User: The target is a Knr4/Smi1-like domain-containing protein: MDAALKDMLDKPDEMGRAEKPVANTEIDEFERSEGVTLPDSLKSFWLSYGSRDLNSKKIFAFKTKVVFPDGKKKKADVNAIAGPGKMIEARQRYIDPLYGNSGERLPAGLYPLTFDSGYGHCLLDLNADTHGRILYIVIKAKTFGDAGYGWDQVGTVAKDFDEFLAGLTPDYL

The starting design is a 74-residue minibinder: GPIPFTADQLIILSDPDQLRNFQRKYELIQRRKNGLLTPEEQEAYRRRQEEDEDYEDDDEEDFDEDLMDAYLRQ

Backbone model:
Amino acid sequence: MDAALKDMLDKPDEMGRAEKPVANTEIDEFERSEGVTLPDSLKSFWLSYGSRDLNSKKIFAFKTKVVFPDGKKKKADVNAIAGPGKMIEARQRYIDPLYGNSGERLPAGLYPLTFDSGYGHCLLDLNADTHGRILYIVIKAKTFGDAGYGWDQVGTVAKDFDEFLAGLTPDYL
Amino acid sequence: GPIPFTADQLIILSDPDQLRNFQRKYELIQRRKNGLLTPEEQEAYRRRQEEDEDYEDDDEEDFDEDLMDAYLRQ
Repeated sequence: MDAALKDMLDKPDEMGRAEKPVANTEIDEFERSEGVTLPDSLKSFWLSYGSRDLNSKKIFAFKTKVVFPDGKKKKADVNAIAGPGKMIEARQRYIDPLYGNSGERLPAGLYPLTFDSGYGHCLLDLNADTHGRILYIVIKAKTFGDAGYGWDQVGTVAKDFDEFLAGLTPDYL
Repeated sequence: GPIPFTADQLIILSDPDQLRNFQRKYELIQRRKNGLLTPEEQEAYRRRQEEDEDYEDDDEEDFDEDLMDAYLRQ
């Protein structure tokens, strides 16, 4: 973990942003309601630090490195790591027709783990065969799998949450 | 007449944390375009451009300027 990230996580949020402790009961409810198993490293992170924004007076955001299937490489913003409730809520907004979606805008088993300053998300993969990998997408107002919005638009960030945290570097203002 | 906000734009506008992050990004982009970065910000930007040069670091293509234009009219 980058020293700047650890220093930020060990201190109260100085920006007055939404910061929520995460309890074991919230983690258990996620697993029960979604029918999945969460990675132990993410559970440990939540129990230690909660959910919070990853910015301060000096740090705009953290950056993560993304590699797309065609070999393109991008640095993406990570402004926040979501808590378990926010992950469910964010996924539901992209897949549930009651939110105006004409089709599912995310693949099955992928949950928004991070937020940026727009429509980009690192995604936690909770499917059994690819469990724990961290991917990346920029949301579009169309069904996943449509032309221009399929797997060729999904980047790879990390093999697991520990690698994701280790790869975060500060983007100073 | 003005074009209404899209459903995705309303997600950002209705979440104070996302709105704050969106506004902070807009302000940073404007300062960079107008040459208004502090010396510390200039050095940070320079280092970012030199580090990991094979990774594209300019995500302005993903920034929703139409949302910002509409929001400023409020």

Where does it sit?

Expert: Its first two helices lie against the target's F60, R93 and the F115–Y119 loop. An acidic stretch of the binder follows a lysine-rich target surface, including K63, K65 and K73–K75. All structures and outcomes here are computed, and no binder has been made or measured.

User: What does F22R do in the binder's second helix?

Expert: It is predicted to be damaging. F22 only grazes the target's S117, whereas arginine rests against it and hydrogen-bonds to its backbone. The binder's N21 loses its own backbone hydrogen bond with S117, so the gain may come at a neighbor's expense.

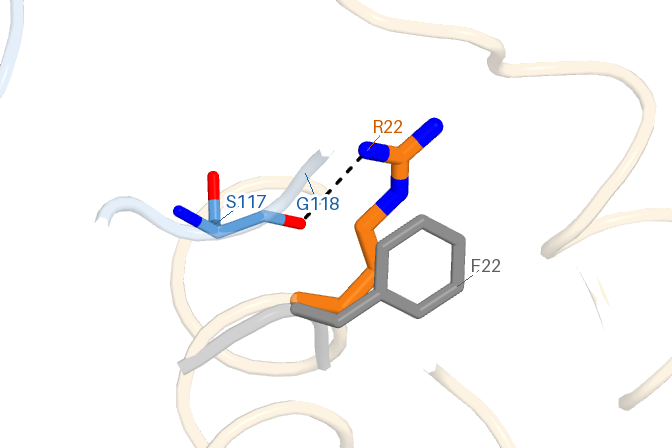
F22R beside target S117 and G118, with the old side chain gray, the new one orange and target residues blue. In every panel, a dashed line is a polar contact in that particular model; the text follows the consensus of the predictions, so the two can differ.

User: What about F22Q with K25L, in the same helix?

Expert: This variant is predicted to be severely damaging, and its placement is too uncertain to read new contacts. The binder's K25 originally lies against target F60 and S117 and forms a salt bridge with D77. Leucine cannot supply that charge, though either replacement could be responsible.

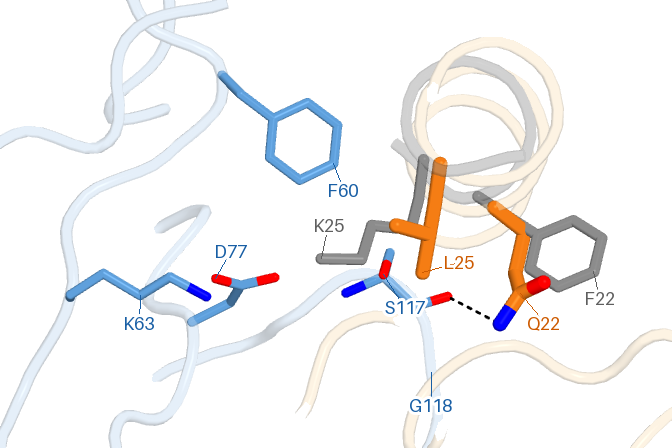
F22Q and K25L with target F60, K63, D77, S117 and G118.

User: And K25M alone?

Expert: The prediction is that it is damaging. Methionine keeps the contacts with target F60 and S117 and removes a positive charge near K63, but gives up the bridge to D77. That pairing seems to matter more than the nearby repulsion.

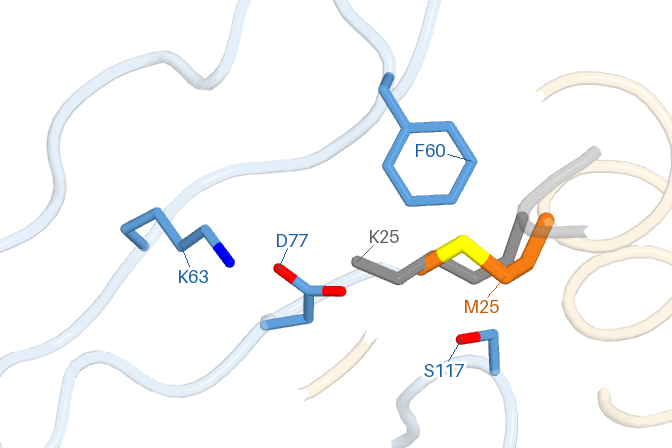
K25M with target F60, K63, D77 and S117.

User: How do the loop replacements Y55N and F63S fare?

Expert: Together they are predicted to be damaging. The binder's Y55 lies across target K65 and K73–K75, while asparagine only brushes K75. At binder position 63, serine trades a faint contact with target S117 for hydrogen bonds to D116 and the backbone of Y119 and G120. However, the binder shifts and its K25 loses target D77, so the cost has several possible sources.

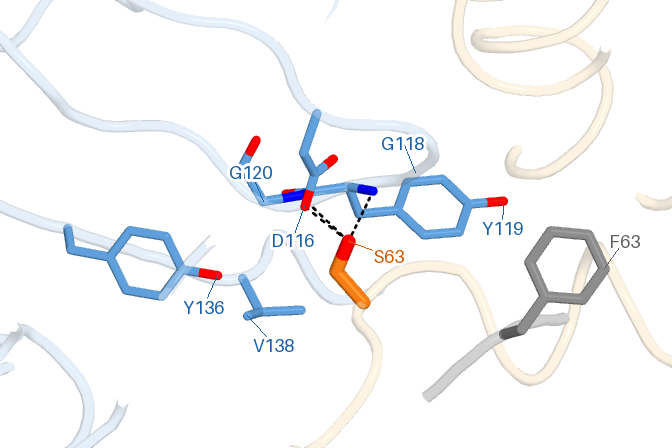
F63S with target D116, Y119, G120 and V138, the old binder overlaid on the new pose.

User: What happens with R24Q and D54M?

Expert: The pair is predicted to be damaging. From the second helix, R24 rests against target N55 and F60 and hydrogen-bonds to the F60 backbone; the shorter glutamine only bonds to N55. In the binder's loop, methionine gives up D54's salt bridge to target K73 and finds no lasting partner. Either loss could contribute.

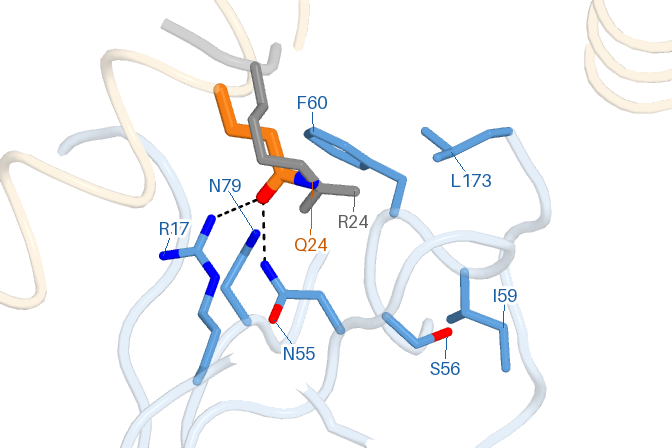
R24Q with target N55, S56, I59 and F60.

User: And D8F with Q9I, in the first helix?

Expert: These are also predicted to be damaging. Phenylalanine spreads over target R105, Y119 and I139–A141, but sacrifices D8's salt bridge with R105. Binder position 9 hardly reaches target Y119 either way, and the binder's D64 loses its hydrogen bond to that tyrosine. The added surface may not repay the lost polar contacts.

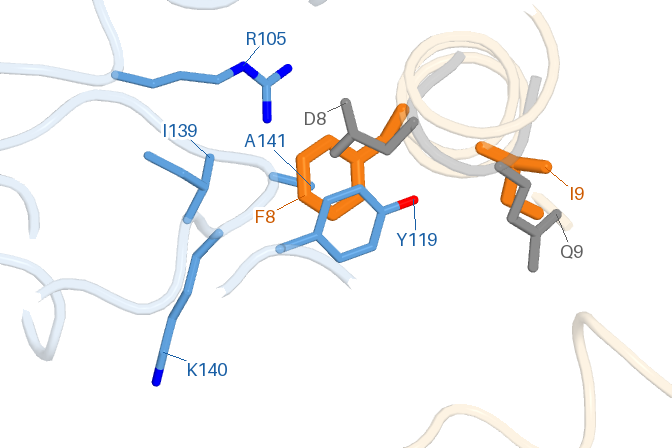
D8F and Q9I with target R105, Y119, I139, K140 and A141.

User: What about D62L, in the fourth helix?

Expert: It is predicted to be tolerated, with no clear change. The aspartate's salt bridge to target K74 becomes a glancing leucine contact, suggesting that this bridge is dispensable.

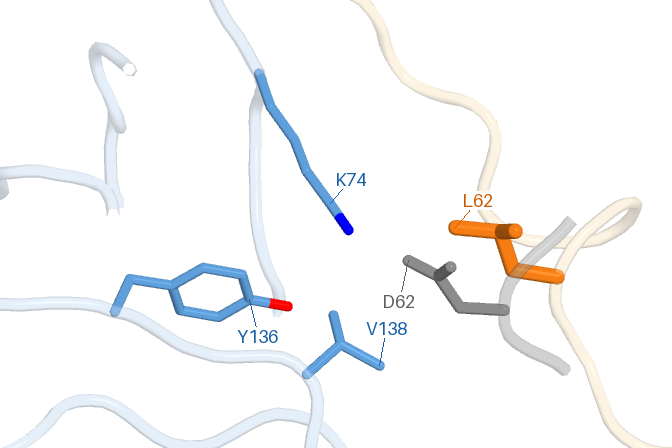
D62L with target K74, Y136 and V138.

User: Does D17E in the second helix change anything?

Expert: Its predicted effect is neutral. The longer glutamate reaches target K20 to form a salt bridge but remains near the negative D53. The starting design is still the running best.

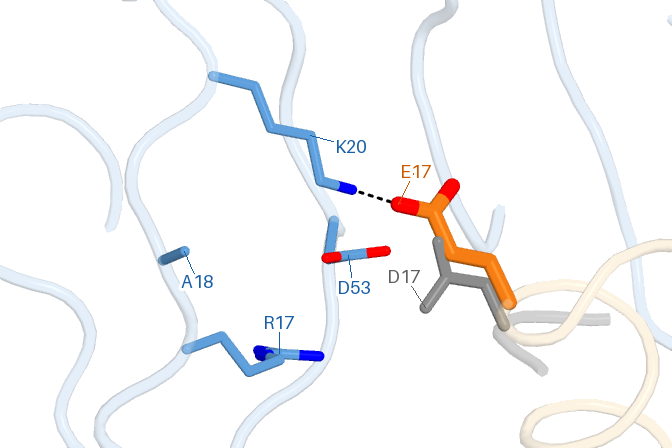
D17E with target K20 and D53.

User: And F63Q alone?

Expert: That replacement is predicted to be damaging. Glutamine makes no persistent target contact, and the binder's N21 and E51 lose backbone hydrogen bonds with target S117 and K75. Since F63 itself scarcely meets the target, it may instead help shape the binder, though its contacts do not settle this.

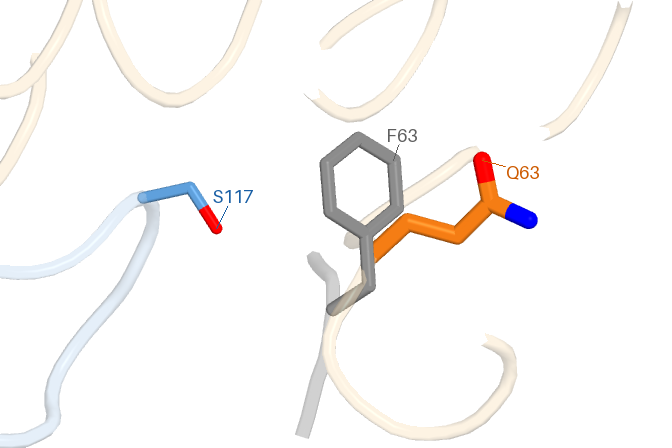
F63Q near target S117.

User: What does F22H do?

Expert: Histidine is predicted to be tolerated, about level with the running best. It lies against target S117 and G118 and hydrogen-bonds to both backbones, while the binder's I12 loses contact with G118. Unlike arginine, it preserves the bond between binder N21 and target S117, which may explain the difference.

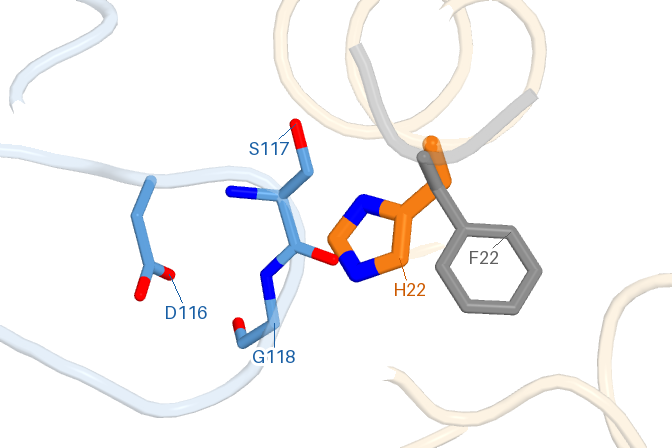
F22H with target D116, S117 and G118.

User: How about I11M with E56T?

Expert: This variant is predicted to be advantageous and becomes the running best. In the first helix, I11 touches target R93, and the longer methionine reaches Y94 as well. In the loop, threonine keeps E56's backbone pairing with target K73 and K75 and adds a hydrogen bond to the K73 backbone. Threonine favors extended chains, which may suit this strand-like pairing, but neither replacement is isolated.

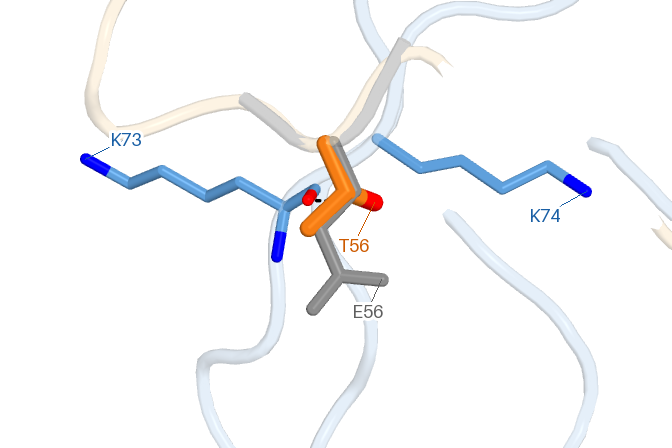
E56T with target K73 and K74.

User: What does D58A do on top of those?

Expert: It is predicted to be advantageous and is carried forward. The aspartate, in the fourth helix, has no stable target partner. Alanine tucks against target K74 and Y136, and its backbone hydrogen-bonds with that of K75. A small, uncharged side chain probably lets the chains approach closely enough to extend their pairing, even as the binder's D54 loses its bridge to target K73.

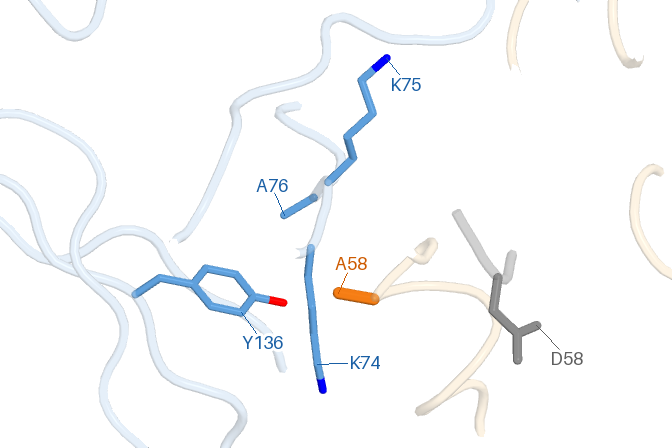
D58A with target K74, K75, A76 and Y136, the old binder overlaid on the new pose.

User: And K25Y with Y55H?

Expert: The predictions mark this pair as severely damaging. Histidine still covers the target lysines that Y55 touches, and adds K75. Tyrosine at binder position 25 keeps target F60 and S117 but loses the D77 salt bridge. That fits the K25M result, although histidine may share the cost.

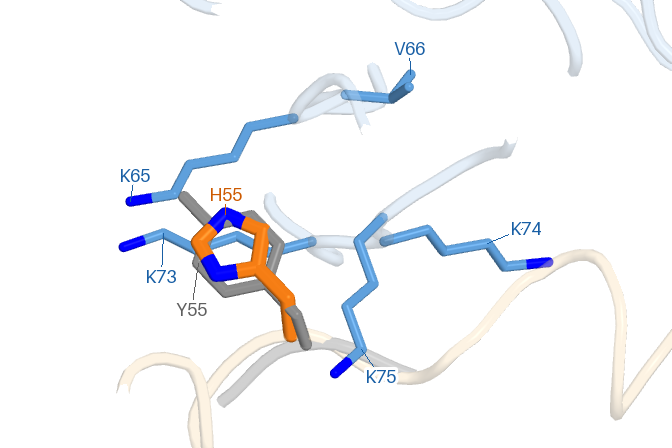
Y55H with target K65, V66, K73, K74 and K75.

User: What about F22R combined with D54E?

Expert: Together they are predicted to be strongly damaging. Glutamate turns D54's now faint contact with target K73 into a salt bridge, and arginine again bonds to the S117 backbone. Meanwhile the binder's R24 loses its contact with target N55 and its bond to F60, and binder K25 leaves S117. Arginine may be unsettling the second helix, though the size of the drop is not fully explained.

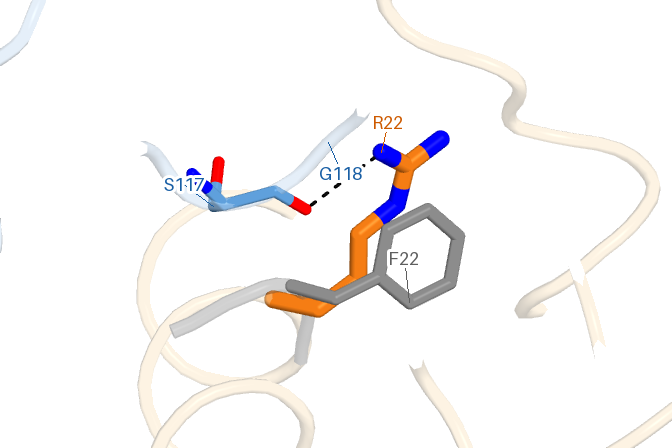
F22R with target S117 and G118.

User: And E41Q with D59S?

Expert: This combination is predicted to be advantageous and becomes the running best. In the third helix, glutamine touches target L173 just as E41 does. In the fourth, D59 sits uncomfortably near the target's acidic D77 and D116. Serine removes that repulsion, keeps the hydrogen bond to the D77 backbone and adds one to D116. The binder's R48 also trades its bridge to target D171 for hydrogen bonds with T169 and P170. Charge relief is a plausible cause, but the replacements are only seen together.

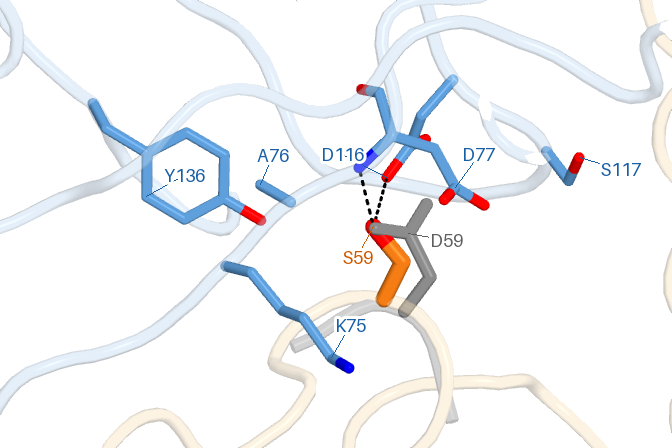
D59S with target D77, D116 and S117.

User: Which design is best overall?

Expert: The one carrying I11M, E41Q, E56T, D58A and D59S, which is predicted to be far better than the start, with a confidently modelled interface: GPIPFTADQLMILSDPDQLRNFQRKYELIQRRKNGLLTPEQQEAYRRRQEEDEDYTDASEEDFDEDLMDAYLRQ

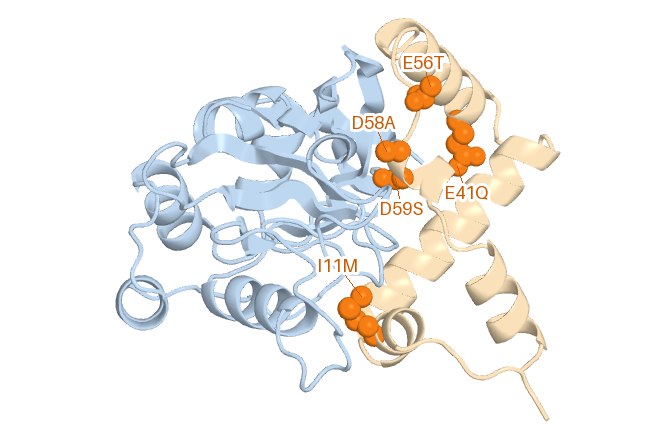
The final complex, with the target pale blue, the binder pale orange and side chains that differ from the start as orange spheres.

User: What does this target want from a binder?

Expert: The predictions favor close backbone pairing with target K73–K75, with threonine at binder position 56, a small nonpolar residue at 58 and a small, neutral hydrogen-bonding residue at 59. Beside these, binder Y55 covers the target's lysines.

In the second helix, they favor lysine at 25 for target D77, arginine at 24 for F60, and N21 holding N55 and S117. In the first, they favor an acid at 8 for target R105 and methionine at 11 for Y94. Of these side chains, only those at 25 and 58 are supported by single replacements.

The predictions argue against uncharged residues at binder position 25, arginine at 22, polar substitutes for F63 and, more tentatively, an acid facing target D77 and D116. Positions 17 and 62 look more forgiving, and extra contacts bring no predicted benefit when they disturb the second helix's hold on the target.